Engineer: The target is an acyl-CoA thioester hydrolase from Leptospira, and the binder is an antibody Fv.

Target sequence: MGAVLKKSEFDFSYTFRVRYAECDAQGIVFNANYLTYFDVGITEYFRAHGLPYGESSERLGLDFHVIHCSIDFKSPARFDEEVSVYVRGGFSGVKIFWDLAVYREETPLCSASLVYACVEIPGGGLKRIPPEVARTLGLNER

Starting design: VH: QVQLVQSGAEVKKPGASVKVSCKAFGYNITEYRMHWVRQAPGQGLEWVGWIFFGSGRTNYAQKFQGRVTMTRDTSISTAYMELSRLRSDDTAVYYCARTARYGTADAIWGQGTMVTVSS VL: DIQMTQSPSSVSASVGDRVTIACRASESVLLGLNWYQQRPGKAPQLLIYAIDSLQSGVPSRFSGSGSGTDFTLTINSLQPEDFATYYCQQSEVRSSTFGGGTKLEIK

Backbone model:
Amino acid sequence: MGAVLKKSEFDFSYTFRVRYAECDAQGIVFNANYLTYFDVGITEYFRAHGLPYGESSERLGLDFHVIHCSIDFKSPARFDEEVSVYVRGGFSGVKIFWDLAVYREETPLCSASLVYACVEIPGGGLKRIPPEVARTLGLNER
Amino acid sequence: QVQLVQSGAEVKKPGASVKVSCKAFGYNITEYRMHWVRQAPGQGLEWVGWIFFGSGRTNYAQKFQGRVTMTRDTSISTAYMELSRLRSDDTAVYYCARTARYGTADAIWGQGTMVTVSS
Amino acid sequence: DIQMTQSPSSVSASVGDRVTIACRASESVLLGLNWYQQRPGKAPQLLIYAIDSLQSGVPSRFSGSGSGTDFTLTINSLQPEDFATYYCQQSEVRSSTFGGGTKLEIK
């Protein structure tokens, strides 16, 4: 697990309110629900960069599958708190490497690394990230 | 309603600095980049850079590296652009903008701030 | 760095005419190609985003098209309020570039 990334290392975030159904018996967000938060953050990242996920996948003949995720939990989130998912990415070959951090204001709640593999549709074969896609998403080559 | 309101016109001498403000209303500023774009009299639009409100991260056009500083104060929903070592060719209207991206219908521009640099 | 070349630099036309404005990118562009309208003394206003999507409140006489490096703004049946300057813009996270502009004037 790497060091917690500072907010200053990100240029995108998405803010939402923790829902009651996302909390466990201890009153904090159940750890598995952070995967959903990362998915929301990445989906909104795509939208904000002009490649809204479903529509762009059809136009480009591309899709992405999660092939790896690691998460460091730092501090809990609770019902009705506003939290922000910070997202940035790089790429290499067929893979997008996402760095994610979840904050409540200035308090880091967790950090994560998540990897997408690019596949073509139809067919599902691995496909190298097209240069124009990487540029549009603001991904730096690794 | 979503709105960007900029500070008033400025007259400066060569070598001075100017700081233009841009106050945002009606949206969650922490999720957006604020762009600065200038337009010299009779000329086209020139991108200066952006600041991301959520983190304060900036990205400047190469032409302005070393002379521009963009900052923000999230508590009052305000972005700032400071341009130093002014020259007469920095005379322009300076706009702040939340520019269009796919998936957002809200491209919003401030009213512009005239900065005049003259002896 | 993507450079945007816009042509023509000016057009004289009459109310009711059809006008086409071209924009060429130095590298391939996906969906981050926008068009702005600027009236004298006013801030630019978004007209078309994502190549061909009309901004809310923009009349259907405006349309955008193109792909790759070549893009077009078309105005059908010009109205008096359409006489303005038009800019294309390529947007990306790290930087944004505008075309040189096309001034549309009354003939």

How does the starting design sit?

Analyst: The structures and effects all come from computation, not from experiment. Numbering is sequential along each chain.

VH covers a loop and strand near the target's N-terminus. VH Arg33, Trp50, Phe52 and Arg57 gather around target Asp11, VH Glu31 meets target Tyr14 and Thr15, and VH Tyr102 reaches across to target Pro52 and Glu55. VL lies on a more helical surface, with VL Leu30 against target Leu51, Glu132 and Val133, and VL Glu27 in a salt bridge with target Arg135.

Engineer: Should I expect VL p.Val29Asp to boost binding?

Analyst: No, expect a decline. Val29, in CDR-L1, only grazes target Arg135. An aspartate might seem a natural partner for that arginine, but the candidate cannot be placed reliably, so no contacts explain the loss. The valine may help to hold the loop in shape. The starting design remains the running best.

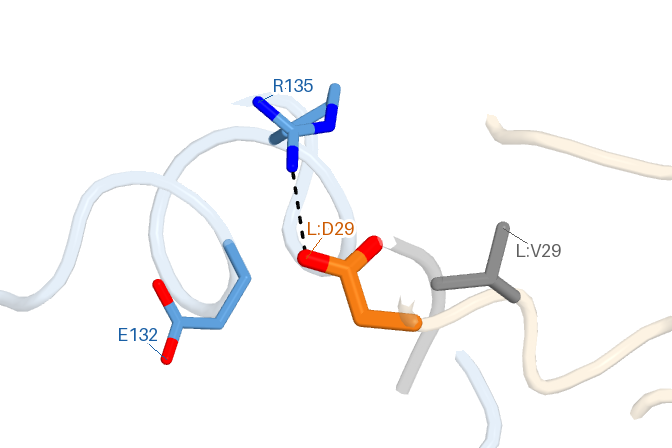
VL p.Val29Asp, with the old side chain in gray, the new one in orange, and target Glu132 and Arg135 in blue. The close-ups each come from a single predicted structure, whose polar contacts are dashed; the discussion ignores those that don't recur across predictions.

Engineer: Does VL p.Arg94Asn hurt binding?

Analyst: Yes, it is predicted to hurt. Arg94, in CDR-L3, hydrogen-bonds to target Asn140 and the backbone of target Gly138. Asparagine is much shorter and may fall short of both, though the modelled arrangement is too uncertain to tell. Arg94 stays.

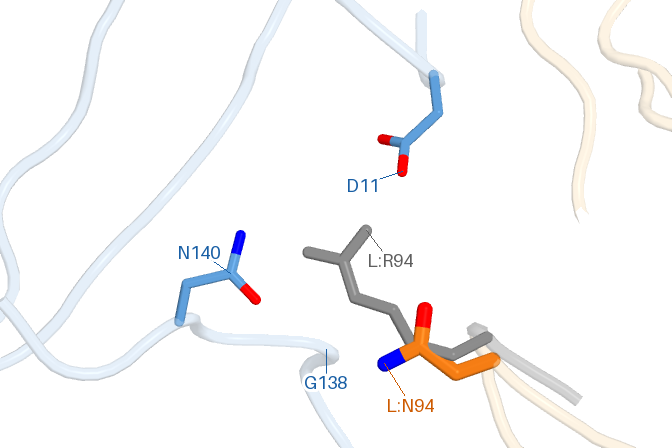
VL p.Arg94Asn, shown with target Asp11, Gly138 and Asn140.

Engineer: In your view, is VH p.Arg57Lys a gain or a loss for binding?

Analyst: Seemingly a gain, as modelled. Arg57, in CDR-H2, rests against target Phe10 and Asp11. Lysine keeps both contacts and adds a salt bridge to the aspartate, perhaps because its compact charged tip fits more easily there. Elsewhere, VL Arg94 gains a hydrogen bond to the backbone of target Leu139, while VH Arg101 loses contact with target Ala48. This candidate becomes the running best.

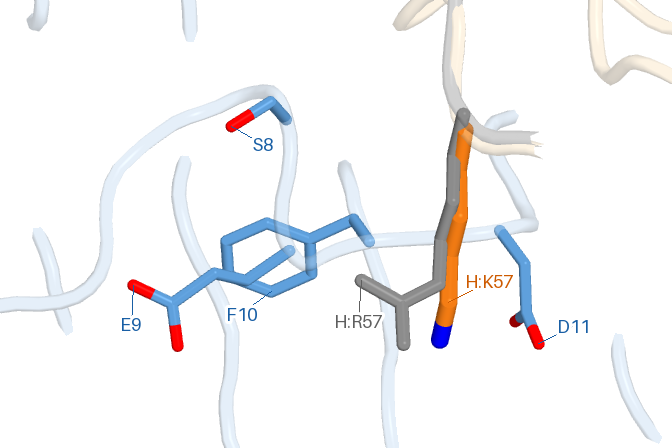
VH p.Arg57Lys beside target Ser8, Glu9, Phe10 and Asp11.

Engineer: Does VL p.Gly32Asn weaken or strengthen the association with the target?

Analyst: It strengthens it, according to the prediction. Gly32, in CDR-L1, has no lasting contact with the target, whereas asparagine hydrogen-bonds to the backbone of target His49 at the end of a helix. Its neighbours adjust as well: VL Leu30 trades target Leu60 for Thr136, and VL Leu31 picks up target Gly50. The amide probably gives the loop an extra anchor. Asn32 is carried forward with VH Lys57.

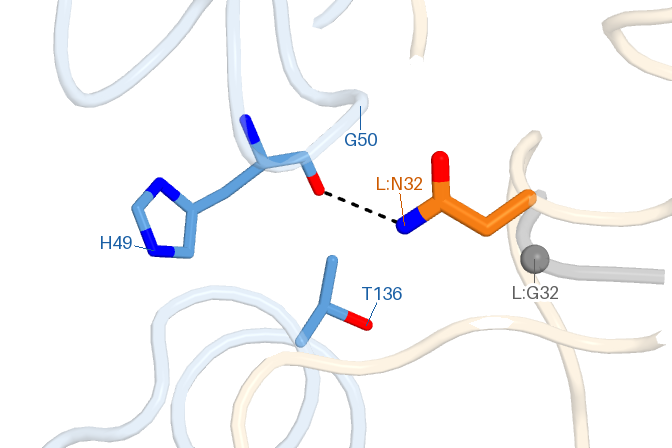
VL p.Gly32Asn, shown with target His49, Gly50 and Thr136.

Engineer: Does VL p.Leu30Phe compromise binding relative to the running best?

Analyst: Yes, it compromises predicted binding. Leu30, in CDR-L1, nestles among target Leu51, Glu132, Val133 and Thr136. Phenylalanine keeps the first two and reaches target Leu60, but loses the other two. VL Asn32 gains a hydrogen bond to target Thr136, yet target Arg135 loses its salt bridge with VL Glu27 and its contact with VL Ile2, and VL Leu31 leaves target Gly50. The ring seems too bulky to fit without shifting the loop, so leucine stays.

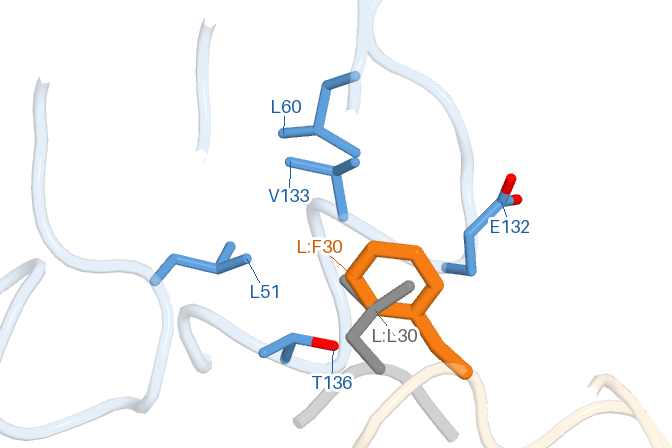
VL p.Leu30Phe among target Leu51, Leu60, Glu132, Val133 and Thr136.

Engineer: Should I expect VL p.Leu31Asp to boost binding?

Analyst: No, expect a steep decline. Leu31, also in CDR-L1, lies against target Gly50 and Pro52. The aspartate candidate has no dependable placement, so its contacts are unknown. A plausible cause is that it puts a negative charge on a nonpolar patch near target Glu55. The running best is unchanged.

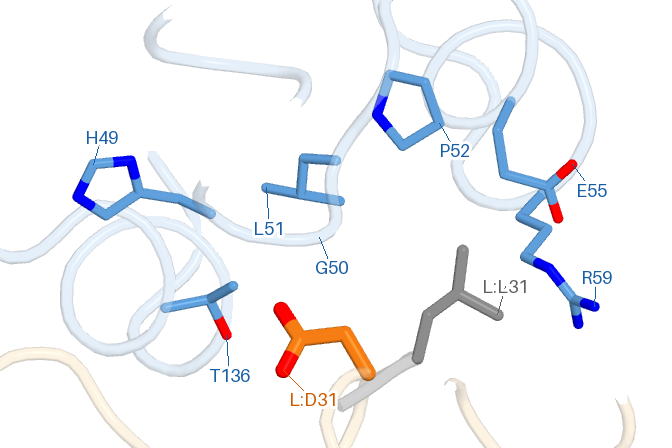
VL p.Leu31Asp laid onto the earlier design's pose, with target Gly50, Pro52, Glu55 and Arg59 among the residues drawn.

Engineer: Does VH p.Phe52Leu hurt binding?

Analyst: Yes, it hurts computed binding badly. Phe52, in CDR-H2, spreads across target Phe10, Asp11, Phe12, Ser13 and Tyr86, and leucine retains only Asp11. VH Arg33 also loses its salt bridge to target Asp11 and its hydrogen bond to target His49, and the VH Gly54 backbone lets go of target Tyr86. The broad ring probably both covers this surface and positions its neighbours. Phe52 is kept.

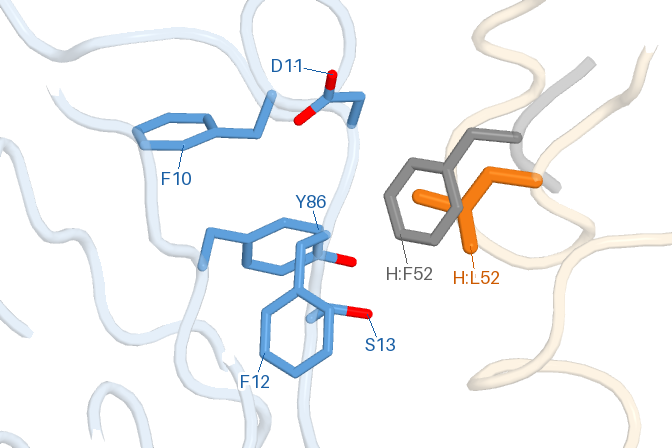
VH p.Phe52Leu, shown with target Phe10, Asp11, Phe12, Ser13 and Tyr86.

Engineer: Would you call VH p.Arg33Ile a gain or a loss for binding?

Analyst: Seemingly a large loss, going by the prediction. Arg33, in CDR-H1, forms a salt bridge with target Asp11 and hydrogen-bonds to both that residue's backbone and target His49. Isoleucine, short and nonpolar, can make none of these bonds and merely brushes the aspartate, which likely accounts for the drop. VH Tyr102 also comes away from target Pro52. Arginine stays.

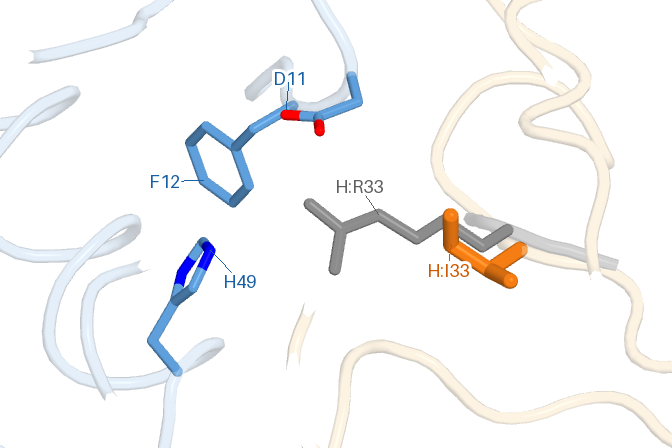
VH p.Arg33Ile beside target Asp11, Phe12 and His49.

Engineer: Does VH p.Glu31Asp weaken or strengthen the association?

Analyst: It strengthens the modelled association. Glu31, in CDR-H1, lies along target Tyr14 and Thr15 and hydrogen-bonds to the latter's backbone. Aspartate preserves this, extends the contact to target Ser13, and hydrogen-bonds to the side chains of target Ser13 and Thr15. With the charge unchanged, the shorter side chain apparently sets its carboxylate better between the strand's hydroxyls. VL Ile2 loses contact with target Arg135, but the substitution still joins the running best.

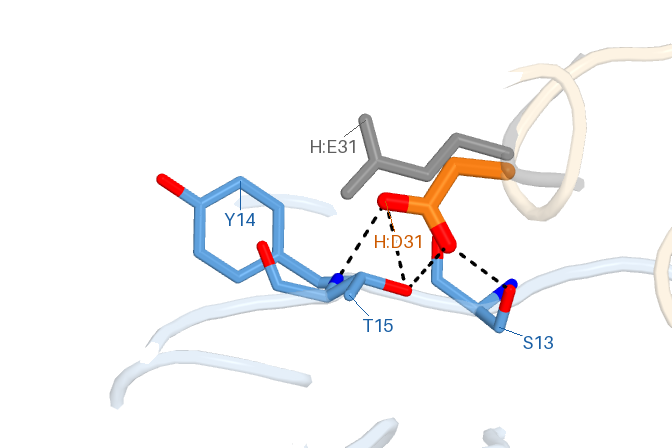
VH p.Glu31Asp alongside target Ser13, Tyr14 and Thr15.

Engineer: Does VH p.Ser55Thr compromise binding relative to the running best?

Analyst: No, it is predicted to roughly match it. Ser55, in CDR-H2, touches target Lys7 and Ser8 and hydrogen-bonds to the backbone of target Phe10. Threonine does the same and also touches target Tyr86. VH Lys57 gains a hydrogen bond to the backbone of target Glu9, and VL Ile2 returns to target Arg135, but VH Gly54 loses its bond to target Tyr86. These changes may cancel out, and serine is retained.

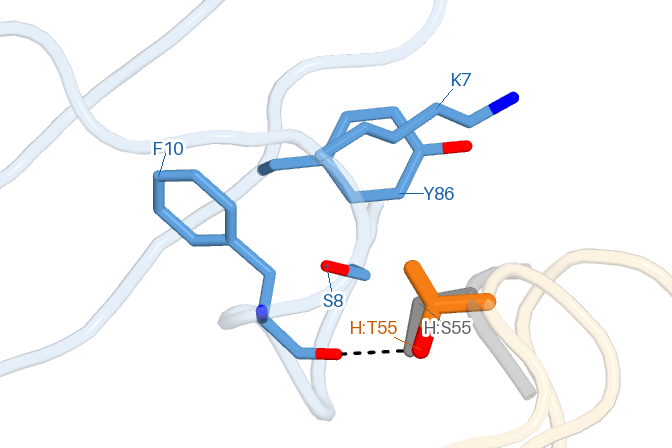
VH p.Ser55Thr, shown with target Lys7, Ser8, Phe10 and Tyr86.

Engineer: Should I expect VH p.Phe52Tyr to boost binding?

Analyst: No, expect it to fall. Tyrosine keeps the ring's contacts with target Phe10, Asp11, Phe12 and Tyr86, and replaces packing against target Ser13 with hydrogen bonds to its backbone and side chain. The bond from VH Gly54 to target Tyr86 disappears, but VH p.Ser55Thr loses that too at no net cost, so the contacts do not fully explain the result. Burying the hydroxyl may cost more than its bonds repay. Phenylalanine stays.

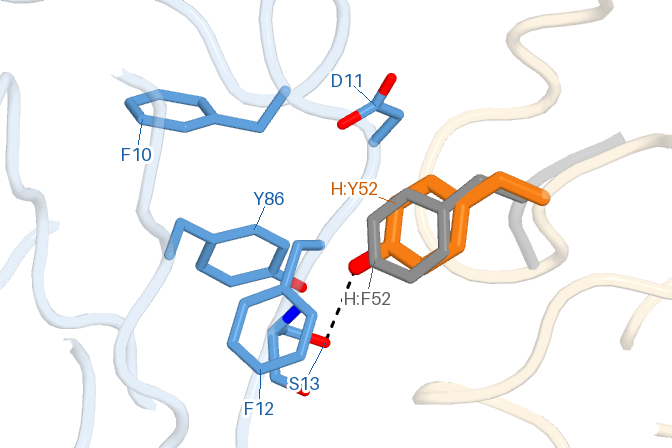
VH p.Phe52Tyr among target Phe10, Asp11, Phe12, Ser13 and Tyr86.

Engineer: Does VH p.Tyr102Trp hurt binding?

Analyst: No, predicted binding is essentially unchanged. Tyr102, in CDR-H3, leans on target Pro52 and hydrogen-bonds to target Glu55. Tryptophan gives up that bond but lies against target Arg47, Pro52 and Glu55, so wider coverage may make up the difference. The running best keeps tyrosine.

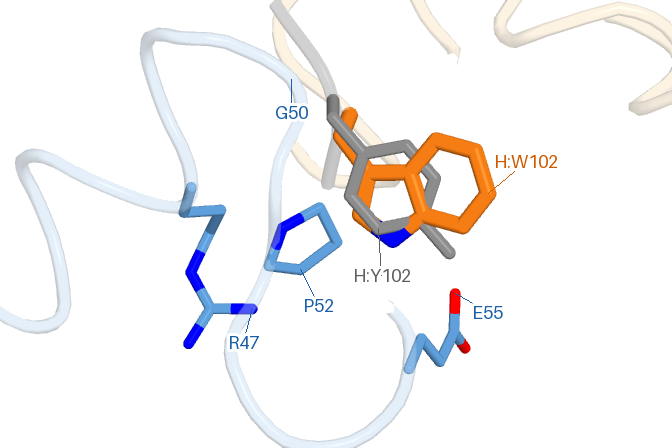
VH p.Tyr102Trp, shown with target Arg47, Gly50, Pro52 and Glu55.

Engineer: Is VL p.Leu30His a gain or a loss for binding, in your view?

Analyst: Seemingly a heavy loss, as computed. Of leucine's contacts with target Leu51, Glu132, Val133 and Thr136, histidine holds only the threonine. Target Arg135 loses its hydrogen bond to the VL Ser28 backbone and its contact with VL Glu92, and VH Tyr102 no longer bonds to target Glu55. Together with the phenylalanine candidate, this suggests that rings fit poorly in this largely nonpolar site, and a polar ring especially so. Leucine remains.

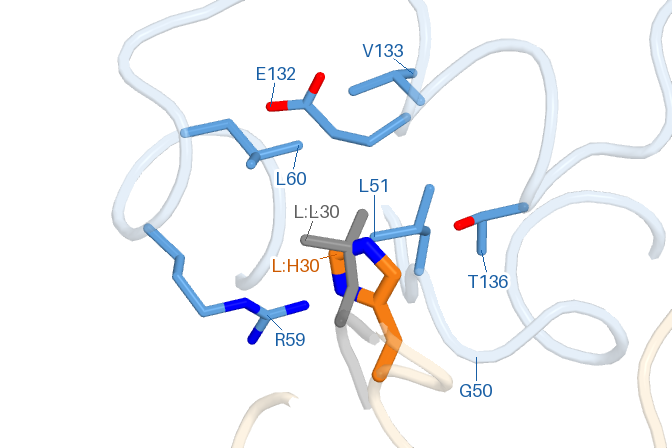
VL p.Leu30His, with surrounding target residues including Leu51, Leu60, Glu132, Val133 and Thr136.

Engineer: Does VH p.Arg33Tyr weaken or strengthen the association?

Analyst: It is expected to weaken it. Like arginine, tyrosine touches target Asp11 and hydrogen-bonds to its backbone, but the salt bridge and the bond to target His49 are gone. VH Phe52 also slips off target Phe10 and Tyr86, while VL Arg94 gains contact with target Gly138. Doing part of arginine's job may be why tyrosine costs less than isoleucine. Arg33 is kept.

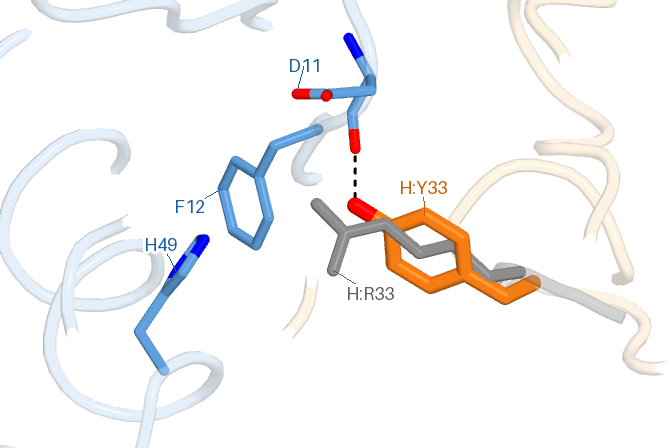
VH p.Arg33Tyr beside target Asp11, Phe12 and His49.

Engineer: Which design ranks best overall?

Analyst: The one combining VH p.Glu31Asp/p.Arg57Lys with VL p.Gly32Asn. Its predicted binding is far better than the starting design's, and its interface is modelled with confidence.

Final design: VH: QVQLVQSGAEVKKPGASVKVSCKAFGYNITDYRMHWVRQAPGQGLEWVGWIFFGSGKTNYAQKFQGRVTMTRDTSISTAYMELSRLRSDDTAVYYCARTARYGTADAIWGQGTMVTVSS VL: DIQMTQSPSSVSASVGDRVTIACRASESVLLNLNWYQQRPGKAPQLLIYAIDSLQSGVPSRFSGSGSGTDFTLTINSLQPEDFATYYCQQSEVRSSTFGGGTKLEIK

Some contacts vary between models. In this one, VH Lys57 touches target Asp11 without the salt bridge, and VL Arg94 lacks its earlier hydrogen bonds and sits against the like-charged target Arg135. The explanations at those positions are therefore tentative.

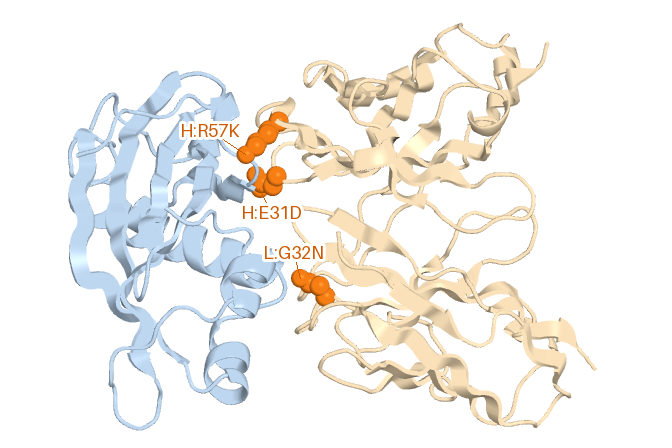
The whole final complex, with the target in pale blue, the binder in pale orange, and the side chains that differ from the start as orange spheres.

Engineer: What does this target want from a binder?

Analyst: Around target Asp11, the predictions favor arginine at VH 33 for charge and hydrogen bonding, phenylalanine at VH 52 for broad nonpolar contact, and lysine over arginine at VH 57. Along target Ser13 and Thr15, they favor a short acid at VH 31. In CDR-L1, they favor leucines at VL 30 and 31 and an asparagine at VL 32 that reaches the backbone of target His49, while VL Glu27 and Glu92 pair with target Arg135. Threonine at VH 55 and tryptophan at VH 102 are tolerated without clear benefit.

The largest predicted penalties come from isoleucine at VH 33, leucine at VH 52, histidine at VL 30 and aspartate at VL 31. The predictions also disfavor tyrosine at VH 33 or 52, phenylalanine at VL 30, aspartate in place of VL Val29, and asparagine in place of VL Arg94.